The target is a cupin type-2 domain-containing protein from leotiomyceta.

Target sequence: MSSSAKPTYGGYNKNAPLPGLEILYKHKLQNTPGKSILGLRVDFPPGGDTPPHSHHGASVSVVVLAGKVFNKMNDEPIEIFETNGSFYESPTCKHKVSANVSDSEPATILATMIMETEKLEKLLENGPFGLVDVEEEYR

Starting nanobody, numbered sequentially along the chain: QVQLQESGGGLVQPGGSLRLSCAASGTILNFWRMGWYRQAPGKERELVASIFFDGNTNYAESVEGRFTISRDNVKNTLYLQMNSLKPEDTAMYYCRDETGGSWGQGTQVTVSS

Computed backbone of the complex, before any changes:
């Protein structure tokens, strides 16, 4: 039974709206041969929730630009990150919870991804959603 | 905000076929998942079929094998091909963008002899 004083995450709701994704930048890294960096803005509507997923072997650095998000990586406990809060997802990370804390206000994060250039370009052939490897159960 | 417009509903005899269309104002490539829902009088709206951006599809058990969801990224249109229609398929059918949560206004399908 959740407390009204502290928000708790109740599990993935497949009826929740999914976040919007927008690529803000993409560059080939000149000091890291064969790798590219990509900035992905993730826009959570109120109540927004992302199904469990991974990122195809990318290193991902995340900063919260606005609002508050729930975050669970691998078997680590769920944490809440607020504006300017940040975390790192390793290449093998399973991102089990990525959700807006609020049912009434939006939240925004910037996910900066680094991975092999050719793989990145292949994943992007059908737009930014290819960057997210949603677990099959949630497709 | 994405605008969705359904069309293709109508009156059809049992065993007949219809193809529903959903025109989207934004590019379909910006959607995680698109879906068709239906609502019969006195019942709750239920998922009929969905298609993920990578082409993966899911169907309600009641329509599996008879209905096919598809999309045309050039025309920016989602489709539902409905074959072997039964009276219990009678409902208002809605298209939904799962990313923004937008709904169309619906198109009526009536299966009656």

Every structure and outcome described here is a computational prediction, not a measurement.

## Candidate 1: Positions 29, 30 and 99

With Leu29→Lys and Asn30→Asp in CDR1 and Thr99→Ile in CDR3, the nanobody is less likely to bind, by the model. In the starting template, Leu29 rests against the target's Asn126, while Asn30 and Thr99 only graze the target. New charges beside the target's nonpolar Phe129 may be unwelcome, but the candidate has no reliable placement, and no single edit can be blamed.

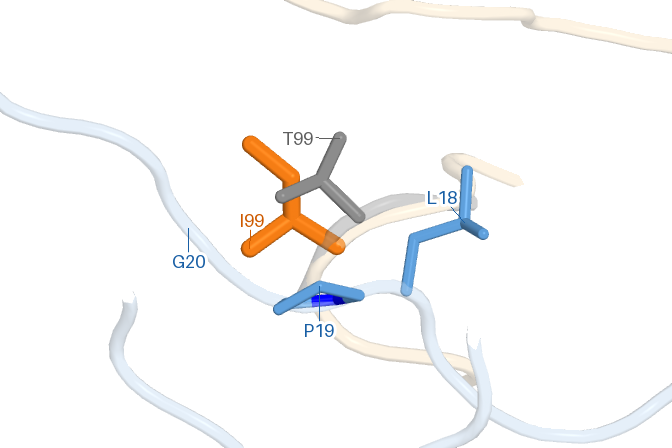
Thr99→Ile is shown with the old side chain in gray, the new in orange, and the target's Leu18, Pro19 and Gly20 in blue. Throughout, dashed lines are the polar contacts of just the one model drawn; the discussion ignores those that don't recur across predictions.

## Candidate 2: Positions 29, 32 and 98

Leu29→Glu and Trp32→Met in CDR1 accompany Glu98→Asn in CDR3, and the modelled interface deteriorates. The template's Trp32 covers a hydrophobic patch of target residues Leu18, Pro19, Leu21, Phe129, Val132 and Val134, and hydrogen-bonds to Pro19's backbone. Glu98 pairs backbone to backbone with target Leu18. No dependable arrangement emerges after the edits; losing the broad indole ring is one plausible cause.

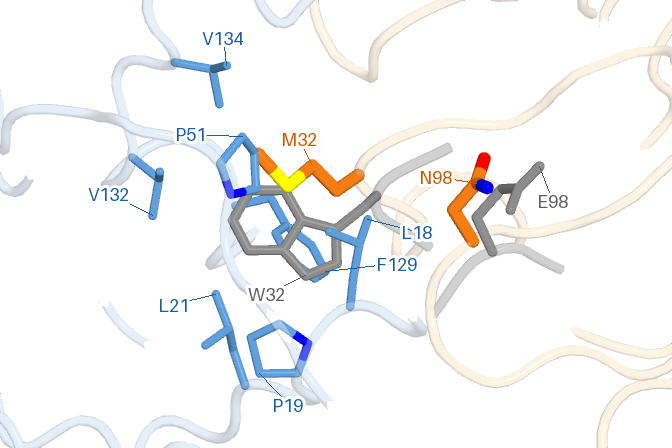
Trp32→Met and Glu98→Asn appear with target residues including Leu18, Pro19, Leu21 and Phe129.

## Candidate 3: Position 56

Asn56→Ser in CDR2 leaves predicted affinity essentially unchanged. Asparagine only brushes the target's Arg139, and the shorter serine makes no lasting contact, so little seems to be lost. The template stays.

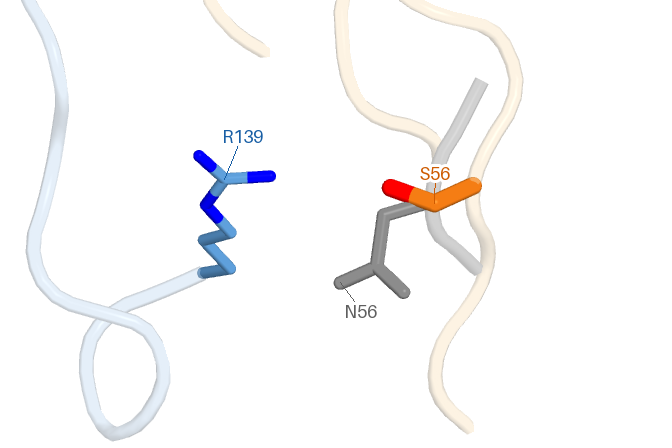
Asn56→Ser is shown beside the target's Arg139.

## Candidate 4: Positions 32 and 58

Combining Trp32→Phe with Asn58→Gln in CDR2 is expected to reduce affinity. Phenylalanine remains aromatic but cannot donate tryptophan's hydrogen bond to target Pro19. Glutamine lengthens a side chain that bonds to the backbone of target Arg139. The complex cannot be modelled with confidence, and either edit, or both, could be responsible.

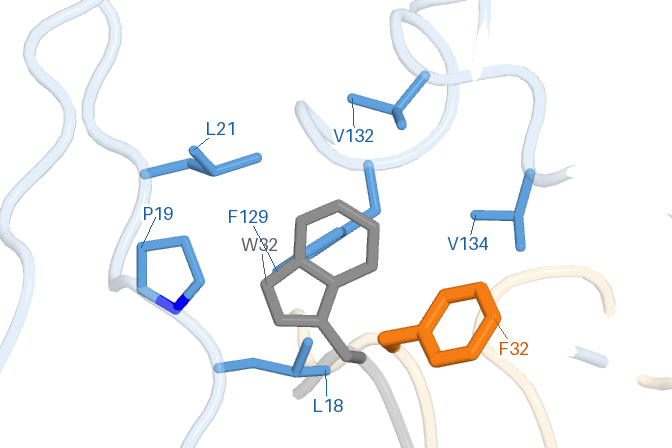
Trp32→Phe appears with the target's Leu18, Pro19, Leu21, Phe129, Val132 and Val134.

## Candidate 5: Position 32

Trp32→Met alone makes binding less likely, by the model. The template's extensive packing gives way to an uncertain placement. Methionine is hydrophobic but narrow and flexible, which suggests that the patch between target Leu18 and Phe129 favors a broad, rigid ring. The starting design remains the template.

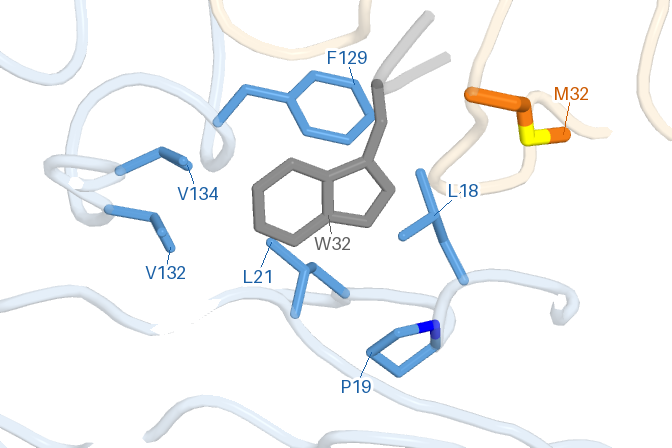
Trp32→Met is drawn against the target's Leu18, Pro19, Leu21, Phe129, Val132 and Val134.

## Candidate 6: Position 99

After Thr99→Pro, the modelled interface is about as good as before. Both residues skim the target's Leu18, Pro19 and Gly20, so this position apparently contributes little. The binder's Trp32 also loses contact with target Val134 at no evident cost. The edit is not retained.

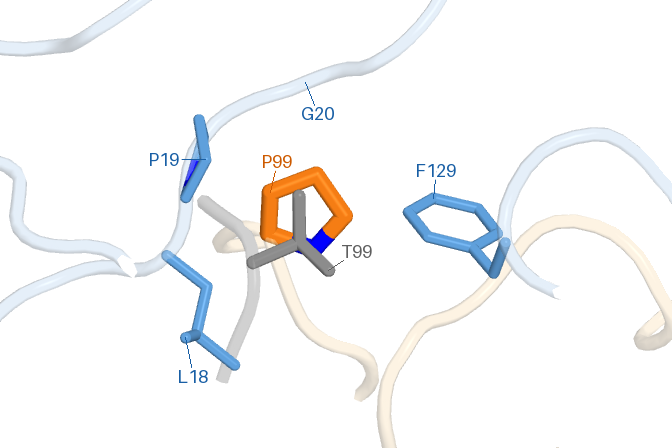
Thr99→Pro is shown near the target's Leu18, Pro19, Gly20 and Phe129.

## Candidate 7: Positions 52 and 56

Phe52→Trp and Asn56→Ser, both in CDR2, are expected to enhance affinity. Phenylalanine lay against the target's Val134 and Arg139; tryptophan contacts only the arginine, whose flat, charged group suits an electron-rich ring. Ser56 now hydrogen-bonds to that same residue. Since serine alone made no difference, the gain probably comes from tryptophan or from the pairing. This candidate becomes the template.

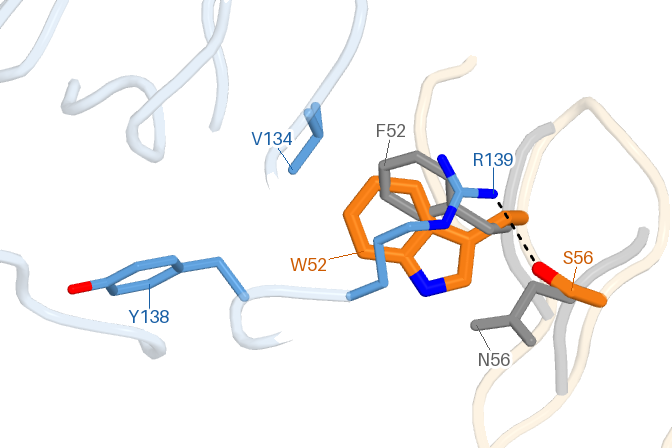
Phe52→Trp and Asn56→Ser appear with the target's Val134, Tyr138 and Arg139.

## Candidate 8: Position 98

The modelled interface improves with Glu98→Asp. The backbone hydrogen bond to target Leu18 persists, while the packing that glutamate makes against that leucine in the template disappears. Main-chain pairing needs no particular side chain, which may explain the tolerance, but the contacts do not explain the gain. Asp98 joins the template.

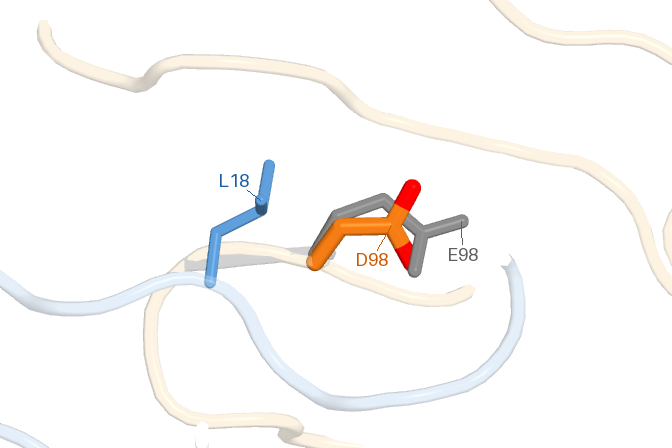
Glu98→Asp is shown next to the target's Leu18.

## Candidate 9: Position 96

Arg96→Tyr, at the base of CDR3, is expected to reduce affinity. Arginine hydrogen-bonds to the backbone of the target's Asn15, whereas tyrosine finds no stable partner. A long, flexible hydrogen-bond donor probably reaches this loop in a way that a stiff ring cannot. The template keeps Arg96.

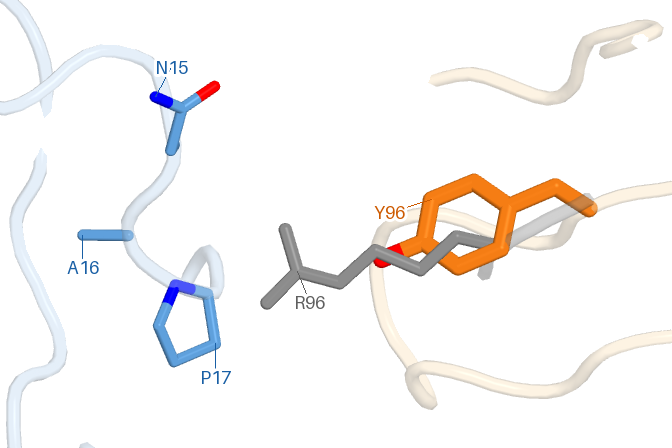
Arg96→Tyr appears beside the target's Asn15, Ala16 and Pro17.

## Candidate 10: Positions 31, 56 and 100

Phe31→Leu in CDR1, Ser56→Trp in CDR2 and Gly100→Ser in CDR3 give a candidate that is less likely to bind, by the model. Position 31 stays marginal, and Trp56 trades serine's hydrogen bond for packing against target Glu136 and Arg139. Ser100 loses glycine's backbone bond to target Leu18, perhaps because it restricts the loop's shape.

The binder's Arg96 and Asp98 also lose their bonds to the target backbone. New packing by its Thr99 on Leu18 apparently fails to compensate, and the edits are dropped with their separate effects unresolved.

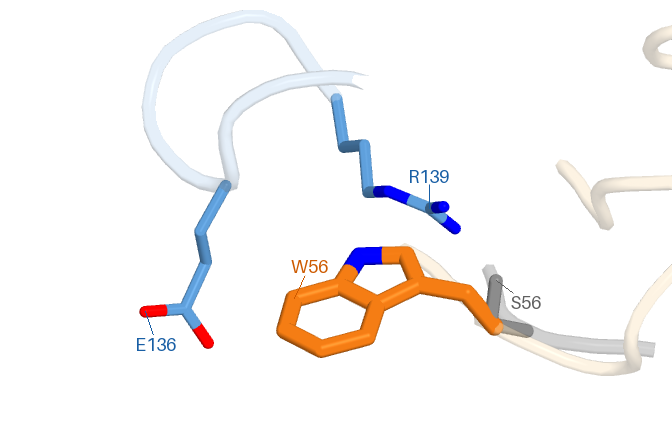
Ser56→Trp is drawn with the target's Glu136 and Arg139.

## Candidate 11: Position 30

The model finds binding about equally likely after Asn30→Ser. Asparagine lightly touches the target's Pro128 and Phe129, and serine just the latter. One small polar residue seems as good as the other at this edge, and the template is unchanged.

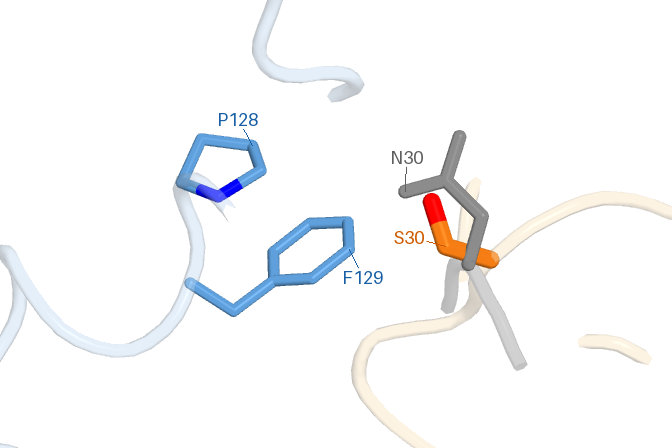
Asn30→Ser is shown near the target's Pro128 and Phe129.

## Candidate 12: Position 54

With Asp54→Gln in CDR2, the modelled interface deteriorates sharply. Aspartate forms a salt bridge with the target's Arg139, which neutral glutamine scarcely reaches. The binder's Ser56 loses its hydrogen bond to Arg139 too, although its Arg33 gains contact with target Leu18. The negative charge probably holds Arg139 in place for neighboring binder residues. Asp54 stays.

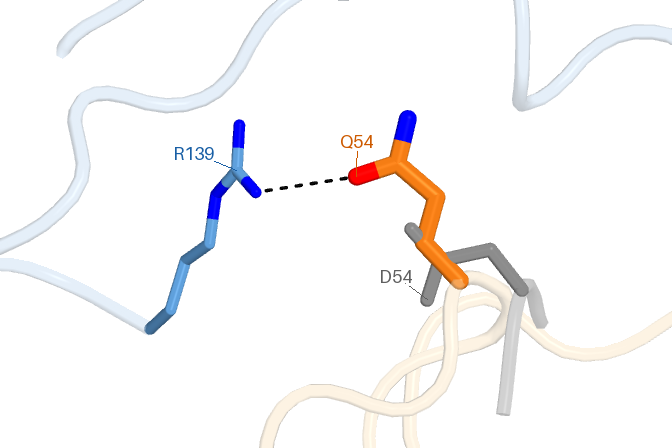
Asp54→Gln appears opposite the target's Arg139.

## Candidate 13: Positions 53, 56 and 96

Phe53→Ile and Ser56→Ala in CDR2, together with Arg96→Lys, are expected to reduce affinity. Isoleucine retains phenylalanine's contacts with target Asn126 and Phe129 but misses Gly130. Alanine has no hydroxyl to bond with target Arg139, and lysine, despite its charge, loses the bond to target Asn15.

The binder's Arg33 and Gly100 also give up bonds to the backbone of target Lys14 and Leu18, respectively, while Arg33 gains packing on Leu18. Any of these losses could matter, and the template stands.

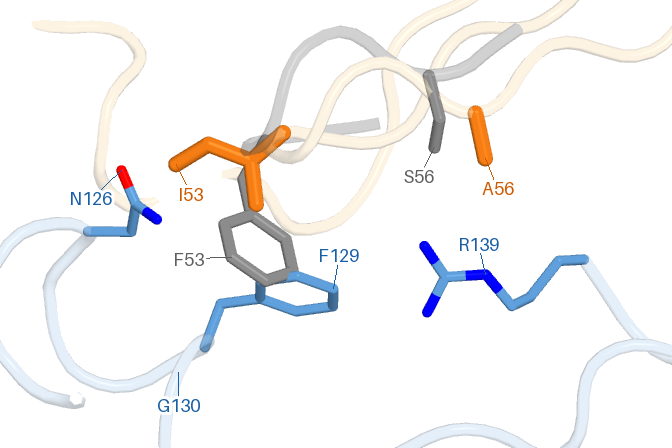
Phe53→Ile and Ser56→Ala are shown with the target's Asn126, Phe129, Gly130 and Arg139.

## Candidate 14: Position 57

Thr57→Leu in CDR2 makes the nanobody more likely to bind, by the model. Neither residue keeps contact with the target, so the contacts offer no explanation; an indirect effect on loop shape is possible. Leu57 is carried into the template.

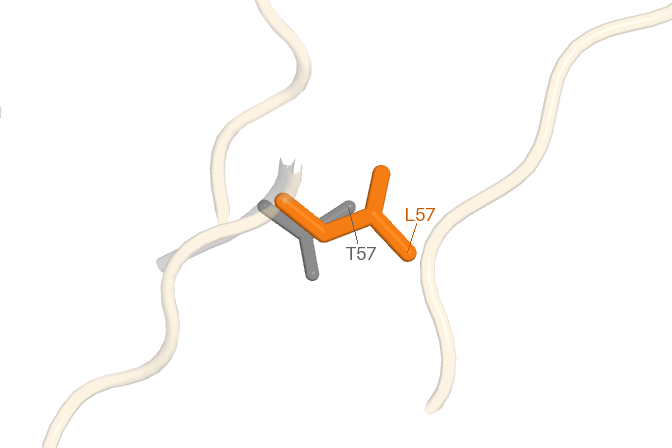
Thr57→Leu is shown with no target residue close enough to draw.

## Candidate 15: Positions 32, 33 and 98

Trp32→Phe and Arg33→Ala in CDR1 come with Asp98→Arg, and the modelled interface improves. Phe32 gives up target Pro19 but still covers Leu18, Leu21, Phe129 and Val132. Ala33 loses arginine's bond to the backbone of target Lys14, and the binder's framework Tyr37 now makes one. Arg98 preserves both packing and backbone pairing with Leu18.

The binder's Trp52 gains contact with Leu18, while its Gly100 loses the bond there. Removing the bulky Arg33 may let the surfaces settle differently, though no edit can be credited alone. Phe32 is evidently acceptable in this setting, despite the outcome of candidate 4. All three edits are kept.

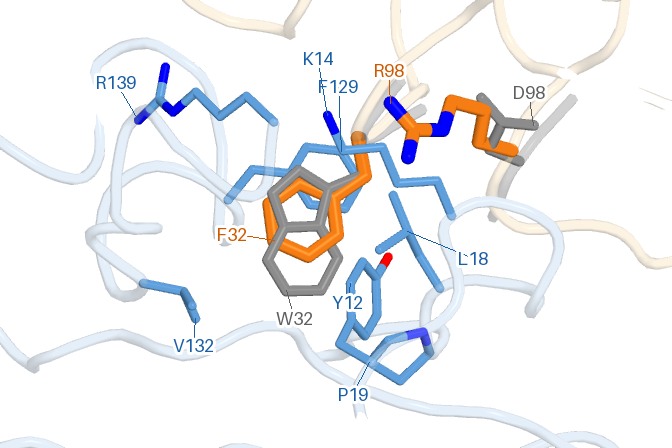
Trp32→Phe and Asp98→Arg appear with target residues including Lys14, Leu18, Phe129 and Val132.

## What the predictions favor

Candidate 15 is the best design overall, with a confidently modelled interface and a much greater predicted likelihood of binding than the start. It carries Trp32→Phe, Arg33→Ala, Phe52→Trp, Asn56→Ser, Thr57→Leu and Glu98→Arg.

Final sequence: QVQLQESGGGLVQPGGSLRLSCAASGTILNFFAMGWYRQAPGKERELVASIWFDGSLNYAESVEGRFTISRDNVKNTLYLQMNSLKPEDTAMYYCRDRTGGSWGQGTQVTVSS

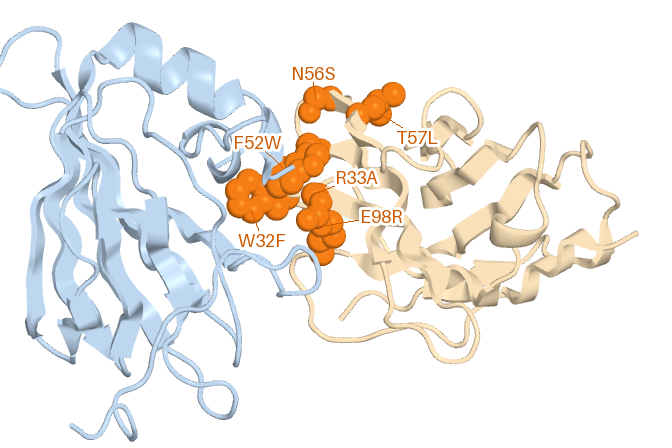
The whole final complex shows the target in pale blue, the binder in pale orange, and side chains that differ from the start as orange spheres.

The predictions favor aromatic cover for the target's hydrophobic patch. Binder position 32 supplies a ring over Leu18, Leu21, Phe129 and Val132, either tryptophan or, in the final setting, phenylalanine. The binder's Phe53 lies alongside, against Asn126, Phe129 and Gly130.

At the target's Arg139, they favor a negative charge at binder position 54, supported by the ring of Trp52, the hydroxyl of Ser56 and packing from Asn58.

Along the target loop from Lys14 to Leu18, they favor hydrogen bonds to the backbone, made by the binder's Tyr37, Arg45 and Arg96 and the main chain of position 98, which accepts either charge. Binder positions 30 and 99 tolerate serine and proline, respectively.

The single edits to avoid, by the model, are methionine at 32, tyrosine at 96 and, above all, replacing the charged Asp54 with glutamine.